Client: How does a small helical protein grip a surface where exposed aromatic rings sit among positive charges and small polar groups?

Consultant: It has to cover the greasy patches while leaving the polar groups either a partner or access to water. That is the problem posed by the strands and loops of this target, the single-stranded DNA binding protein Ssb-like OB fold domain-containing protein from Candidatus Bathyarchaeota archaeon. All the structures and outcomes here come from computation, not experiment.

Client: The target sequence is: MPRRLPERKRFNRSSKRKRSFKPVKMFFPRVPYSKPKPTLGEVKSFLRIADLNVGMKSVSVKAKVVEVSEPREVFSRFSNRLNRVATAVVEDESGRINLSLWNEQIDKVKVNDTVQINNGYVTEFRGIKHLNIGRYGTLEVLK

The starting minibinder, 79 residues long, is: ETVEEFLRELRRYAARDPSRIAEVFARAEGRLSRRELRRLFRAFERYLERRPLPERAYELYFLYKEMFLREMGDFDDEQ

The two are predicted to dock like this:
Amino acid sequence: MPRRLPERKRFNRSSKRKRSFKPVKMFFPRVPYSKPKPTLGEVKSFLRIADLNVGMKSVSVKAKVVEVSEPREVFSRFSNRLNRVATAVVEDESGRINLSLWNEQIDKVKVNDTVQINNGYVTEFRGIKHLNIGRYGTLEVLK
Amino acid sequence: ETVEEFLRELRRYAARDPSRIAEVFARAEGRLSRRELRRLFRAFERYLERRPLPERAYELYFLYKEMFLREMGDFDDEQ
């Protein structure tokens, strides 16, 4: 019996952090947070690319690779290593989105492959959405 | 070097020689703490939002921000 399970969920500050962005506008999803990381059993539901919004986390997507850019090198002093990054364009029946691929992920993926991303997140660069796999996500090639 | 000094360099290069932004980020990564880097990225992002700058400046910022998020976690999730 664990007596000590202080699962403290105290959110720290800011209980009501209002956001007041305002640069350009129509680009902001009004969706506040994507759901926090769900736990068990959420693995099978794929979102359509057209339904992805900036700020979503824990998303799963299945899509076909249409294009992969040439890799670029980016040095990280945190890991003291040279990283490679490439941008793929992936599509499903609802649309296309950019997908960032890092290091060995680049070598696993080819144009026309079908890929599955689990636990990804969506960011934006200059009005263009990017799907990212990140530290907690996975990439599988389904051929 | 401090966050402000790095930010000043980023601003200087963003319009005139964007390729050097990569050198500045690489040096900052080696000299600033995680919290300071987070502050630097946010401050430079605000600068980028207010100015019409060359595409390369935005691209380099995006790549280094993405790399940092991938390696160290989300800027906005923790303080």

Take binder tyrosine 58 to tryptophan, in helix 4. The tyrosine rests against the target's Phe125 and Arg126. Is that mutation affinity-enhancing, affinity-reducing or affinity-neutral?

Consultant: Affinity-reducing, by prediction. The variant cannot be placed reliably on the target, so its contacts are unknown. The larger ring may not fit where tyrosine does. The parent, meaning the best design so far, remains the starting sequence.

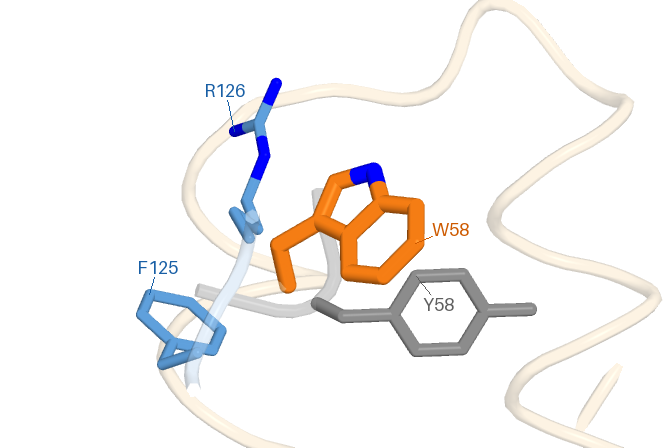
Binder tyrosine 58 to tryptophan, with the old side chain in gray, the new one in orange and target Phe125 and Arg126 in blue. These views use one predicted model apiece and draw its polar contacts as dashes; only those that persist from model to model count as bonds in the text.

Client: Binder Glu55, in helix 4, forms a salt bridge with target Arg126. What would you expect from glutamate 55 to methionine?

Consultant: Expect weaker binding, likely, so the glutamate stays. No dependable bound arrangement emerges. Methionine has no charge to offer the arginine, which makes loss of the salt bridge a plausible cause.

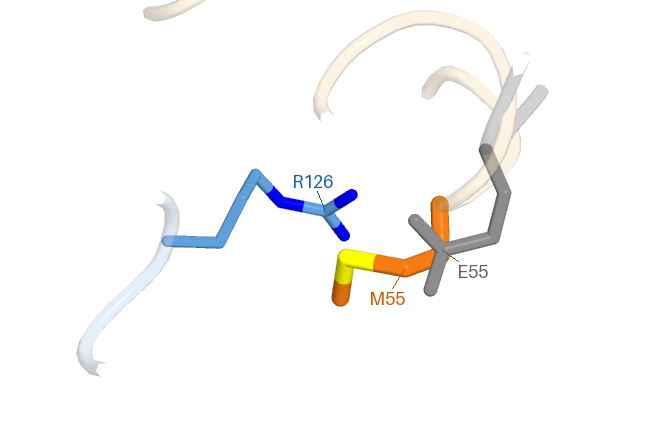
Binder glutamate 55 to methionine near target Arg126, with the variant laid onto the parent's pose.

Client: Binder Phe62, also in helix 4, lies against target Phe125 and His130. Does phenylalanine 62 to tyrosine give a poorer binder than the parent?

Consultant: Yes, a poorer one is predicted, and it is dropped. Its placement is too uncertain to describe. Tyrosine adds only a hydroxyl, which may crowd the site or lose its water without finding a hydrogen-bond partner.

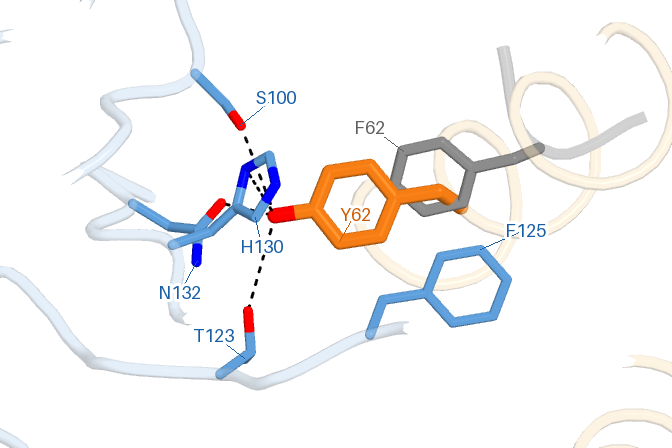
Binder phenylalanine 62 to tyrosine among target Ser100, Thr123, Phe125, His130 and Asn132.

Client: In helix 4, binder Glu66 hydrogen-bonds to target Thr123. Would you label glutamate 66 to valine a gain, a loss or neutral for binding?

Consultant: A predicted loss, leaving the parent as it is. There is no trustworthy complex to inspect, but valine's short, nonpolar side chain cannot make that hydrogen bond, and its branching suits a helix less well. Either could contribute.

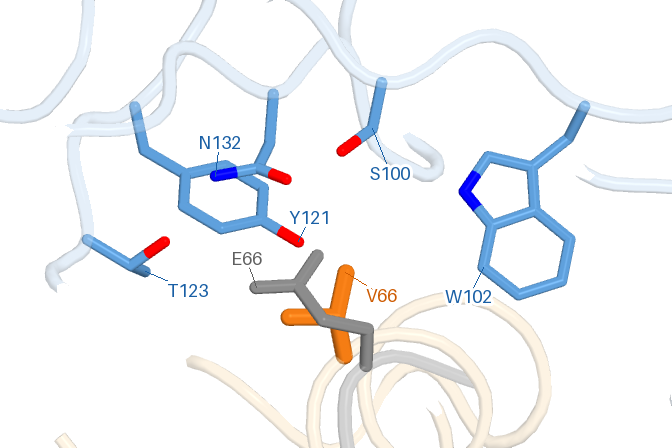
Binder glutamate 66 to valine, laid onto the parent's pose, near target Ser100, Trp102, Tyr121, Thr123 and Asn132.

Client: Binder Glu71, in helix 4, only grazes target Ser76, Ser79, Asn83 and Arg135. If the parent acquires glutamate 71 to glutamine, which way does binding move?

Consultant: Probably nowhere; the prediction stays flat. The binder shifts, and Gln71 hydrogen-bonds to target Ser76. A neutral polar group seems to serve about as well as the acid in this parent, which keeps Glu71.

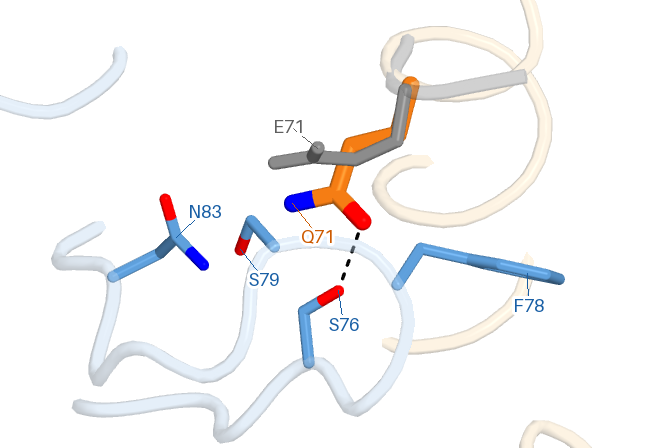
Binder glutamate 71 to glutamine beside target Ser76, Phe78, Ser79 and Asn83.

Client: In helix 2, binder Glu29 touches target Ser76, Arg77 and Phe78, hydrogen-bonding to the serine and to the arginine's backbone. Does glutamate 29 to tyrosine make a better binder?

Consultant: No, it is predicted to be about the same, and it is not adopted. In a shifted pose, Tyr29 keeps only the contact with Phe78. Binder Glu66 gains contact with target Trp102, while binder Leu37 leaves target Phe78. The gains and losses may cancel.

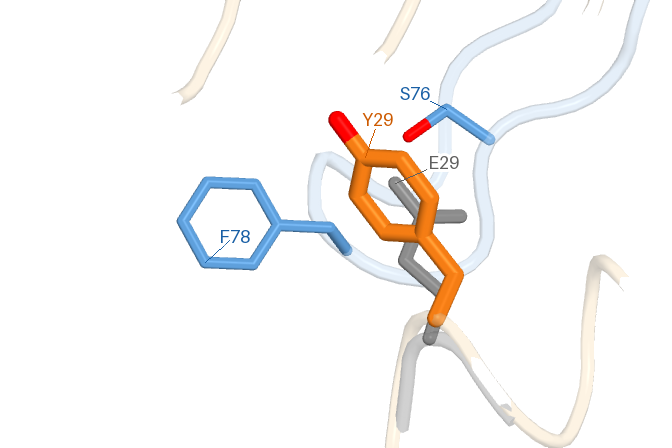
Binder glutamate 29 to tyrosine near target Ser76 and Phe78, with the parent laid onto the new pose.

Client: Binder Met72, in helix 4, leans on target Phe78. How would you categorise the effect of methionine 72 to tyrosine?

Consultant: Affinity-neutral, as modelled. Tyr72 still meets Phe78, and as the binder moves, its Glu66 reaches target Trp102. Either a flexible chain or a ring can apparently cover Phe78 from here. Met72 stays.

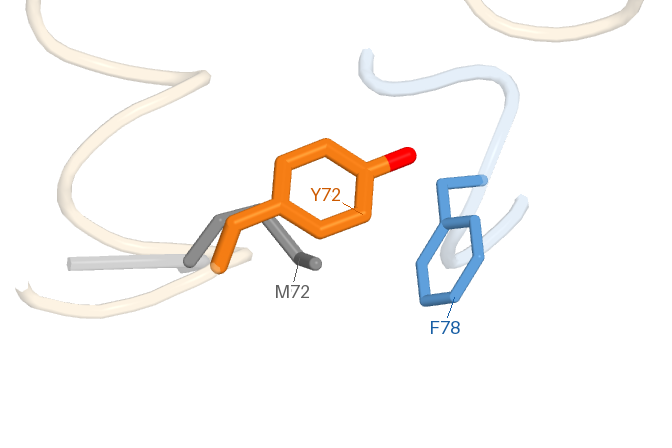
Binder methionine 72 to tyrosine beside target Phe78, with the parent laid onto the new pose.

Client: Binder Arg70, in helix 4, lies against target Trp102. What would you expect from arginine 70 to valine?

Consultant: Expect weaker binding, probably, and the variant is set aside. Its position on the target is unresolved. Arginine's long chain and flat, charged tip can cover an aromatic ring, and valine may be too short to do so.

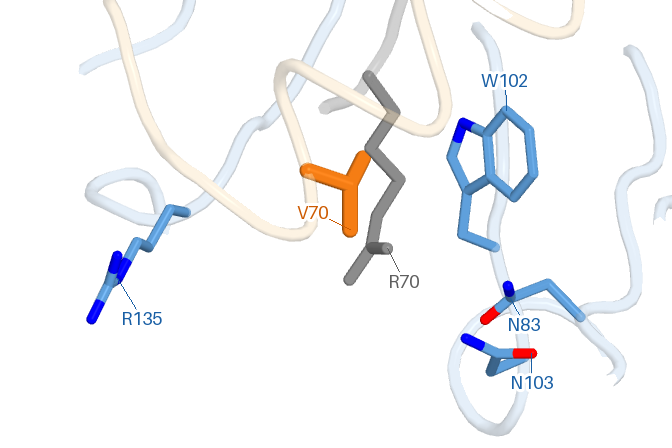
Binder arginine 70 to valine near target Asn83, Trp102, Asn103 and Arg135.

Client: Return to binder Phe62 and its contacts with target Phe125 and His130. Is the phenylalanine 62 to isoleucine variant poorer than the parent?

Consultant: No, it is computed to be equivalent, so Phe62 remains. The pose shifts, and Ile62 keeps Phe125 but loses His130. Taken with the tyrosine result, this suggests that a nonpolar side chain matters more here than an aromatic one.

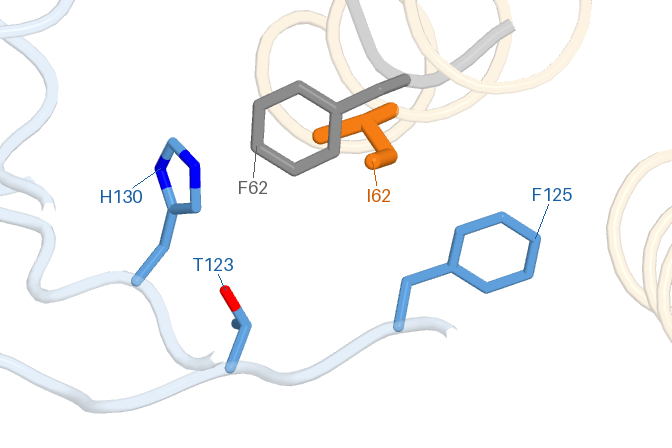
Binder phenylalanine 62 to isoleucine beside target Thr123, Phe125 and His130.

Client: Consider two binder mutations together, alanine 26 to glutamate and arginine 70 to tyrosine. Ala26, in helix 2, just brushes target Arg77, and Arg70 covers target Trp102. Gain, loss or neutral?

Consultant: A large predicted gain, and this variant becomes the parent. Tyr70 keeps the Trp102 contact and adds a hydrogen bond to target Asn103, while Glu26 only skims target Phe75 and Arg77. As the pose shifts, binder Glu29 loses its hydrogen bond and packing with target Ser76, and binder Glu59 loses its salt bridge to target Arg72.

Tyrosine plausibly suits a tryptophan with a polar neighbour, offering both a ring and a hydroxyl, and glutamate may complement the charge of Arg77. Neither mutation appears alone, so the credit belongs to the pair.

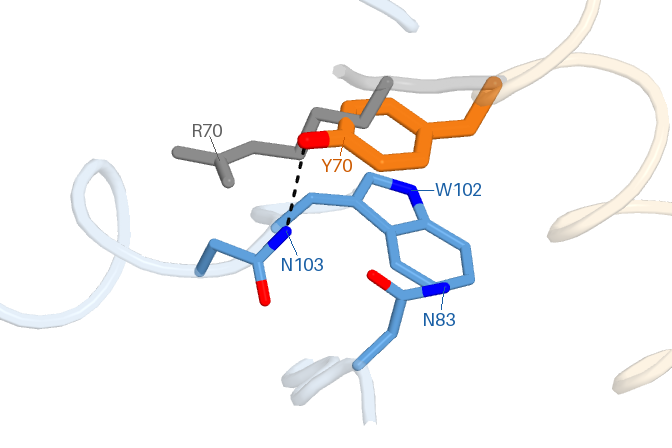
Binder arginine 70 to tyrosine beside target Asn83, Trp102 and Asn103.

Client: The binder's own Phe75, in the loop after helix 4, has a faint contact with target Lys57. Which way would binding move with phenylalanine 75 to histidine?

Consultant: It is expected to stay flat. The binder resettles, with His75 in equally faint contact with target Tyr136. Neither ring is much engaged, which may explain the indifference. The parent keeps its phenylalanine.

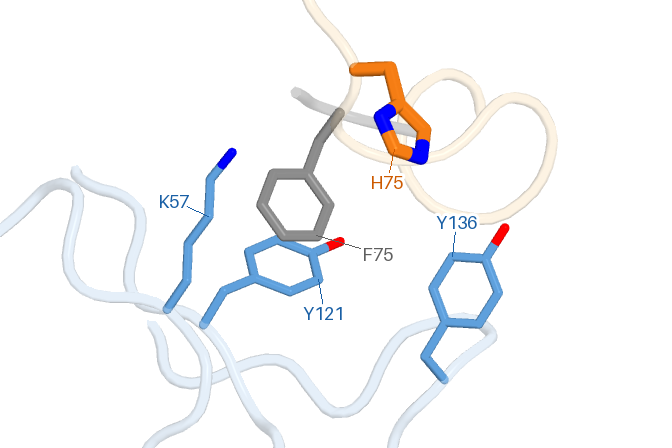
Binder phenylalanine 75 to histidine near target Lys57, Tyr121 and Tyr136.

Client: Binder Met67, in helix 4, nestles among target Val74, Phe75, Ser76, Asn83 and Trp102. Does methionine 67 to leucine make a better binder?

Consultant: Yes, it does in the prediction, and Leu67 is carried forward. It touches Val74, Ser76 and Trp102. The shifted pose brings binder Glu45 against target Phe125 and binder Glu71 against target Phe78, though Glu71 loses a hydrogen bond to target Asn83. Leucine may fill this spot with less flexibility to give up, and the changes elsewhere could also help.

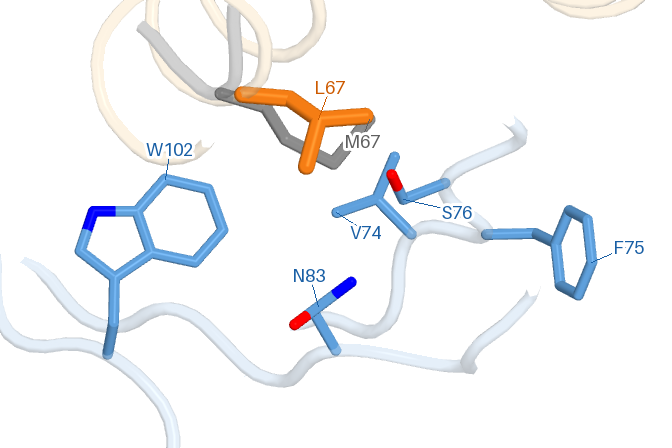
Binder methionine 67 to leucine among target Val74, Phe75, Ser76, Asn83 and Trp102, with the earlier binder laid onto the new pose.

Client: Binder Glu55 still pairs with target Arg126. Does glutamate 55 to aspartate count as enhancing affinity, reducing it or neutral?

Consultant: Reducing it, as computed, so Glu55 stays. Asp55 still forms the salt bridge in a shifted pose, so the contacts alone do not explain the result. Given the methionine variant too, both charge and reach may matter.

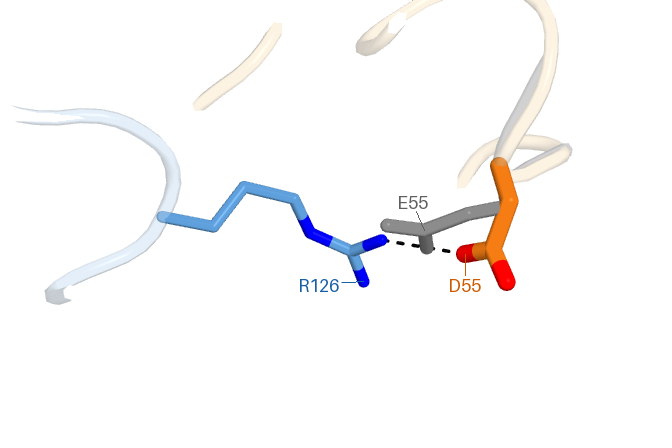
Binder glutamate 55 to aspartate beside target Arg126, with the parent laid onto the new pose.

Client: Binder Glu29 now touches target Arg77 and Phe78 and hydrogen-bonds to the arginine's backbone. What would you expect from glutamate 29 to methionine?

Consultant: Expect stronger binding, probably; this variant becomes the parent. Met29 itself only brushes target Ser76, Arg77 and Phe78. The binder repositions so that its Leu67 touches target Asn83 and its Glu71 hydrogen-bonds to that residue. Meanwhile binder Leu37 and Phe68 leave target Phe78, and binder Glu45 leaves target Phe125.

These contacts give no clear explanation. Helix 4 may sit more favorably, but simply removing the acid may not be enough, since tyrosine here is neutral in the starting design.

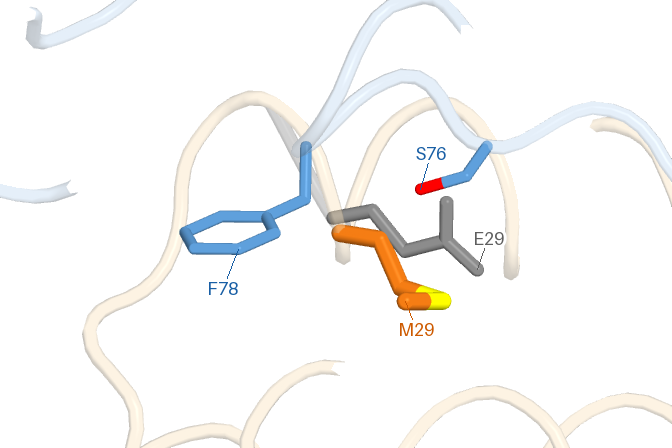
Binder glutamate 29 to methionine near target Ser76 and Phe78, with the earlier binder laid onto the new pose.

Client: Take binder arginine 34 to valine together with leucine 67 to phenylalanine. Arg34, in helix 3, has no lasting target contact, while Leu67 meets target Val74, Ser76, Asn83 and Trp102. Is this variant poorer than the parent?

Consultant: Yes, far poorer by prediction, and neither mutation is kept. Val34 likewise makes no consistent contact. Phe67 has the same neighbours as leucine, but the pose shifts and binder Glu71 loses its hydrogen bonds to target Ser79 and Asn83. The bulky ring may displace helix 4, or valine may unsettle helix 3; the effects cannot be separated.

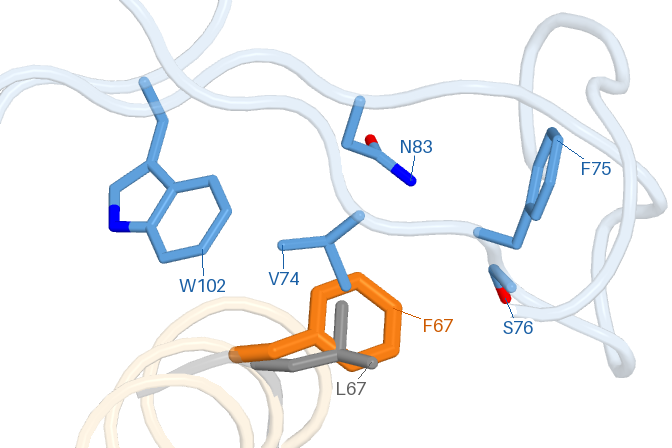
Binder leucine 67 to phenylalanine among target Val74, Phe75, Ser76, Asn83 and Trp102, with the parent laid onto the new pose.

Client: Binder Glu66 now hydrogen-bonds to target Ser100 and rests on target Trp102. Is glutamate 66 to alanine a gain, a loss or neutral?

Consultant: A modelled loss, so Glu66 stays. In the shifted pose, Ala66 has no such hydrogen bond and scarcely reaches Trp102. Alanine suits helices well, so its decline alongside valine's points to a need for length and a polar tip.

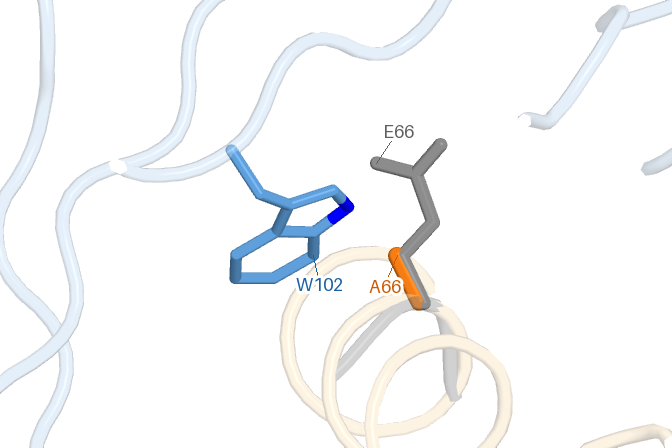
Binder glutamate 66 to alanine beside target Trp102, with the parent laid onto the new pose.

Client: Which design is best overall?

Consultant: The one combining alanine 26 to glutamate, glutamate 29 to methionine, methionine 67 to leucine and arginine 70 to tyrosine. It is predicted to bind far better than the start, with a confidently modelled interface.

Its sequence is: ETVEEFLRELRRYAARDPSRIAEVFERAMGRLSRRELRRLFRAFERYLERRPLPERAYELYFLYKELFLYEMGDFDDEQ

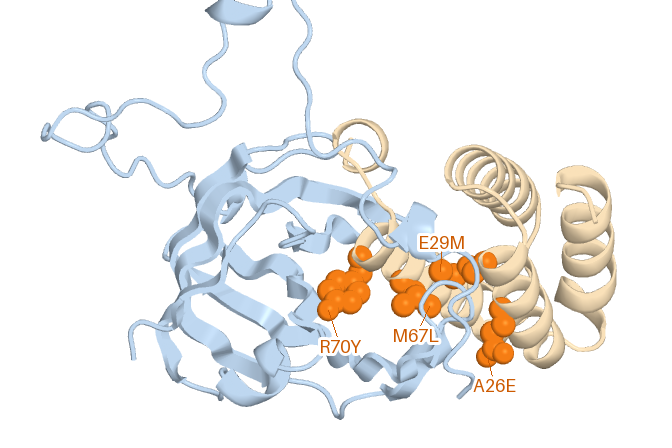
The whole final complex, with the target in pale blue, the binder in pale orange and the side chains that differ from the start as orange spheres.

Client: What does this target want from a binder?

Consultant: The predictions favor an interface carried by helix 4. At one end, they favor a full-length glutamate at binder position 55 for target Arg126, tyrosine at 58 for target Phe125 and Arg126, and nonpolar phenylalanine or isoleucine at 62 for Phe125. Binder Leu63 and Tyr64 cover target Val74, though no variant tests them.

Around target Trp102, they favor binder Glu66, which also reaches target Ser100, and leucine over methionine at 67. Binder Tyr70, bonding to target Asn103, is favored together with Glu26, which ends up against target Arg77. Near target Phe78 there seems to be more latitude: methionine is favored at binder position 29, and the starting design tolerates glutamine at 71 or tyrosine at 72.

The predictions argue against shortening or neutralising binder Glu55, enlarging 58 to tryptophan, adding a hydroxyl at 62, and placing small nonpolar residues at 66 or valine at 70. They also strongly disfavor phenylalanine at 67 combined with valine at 34.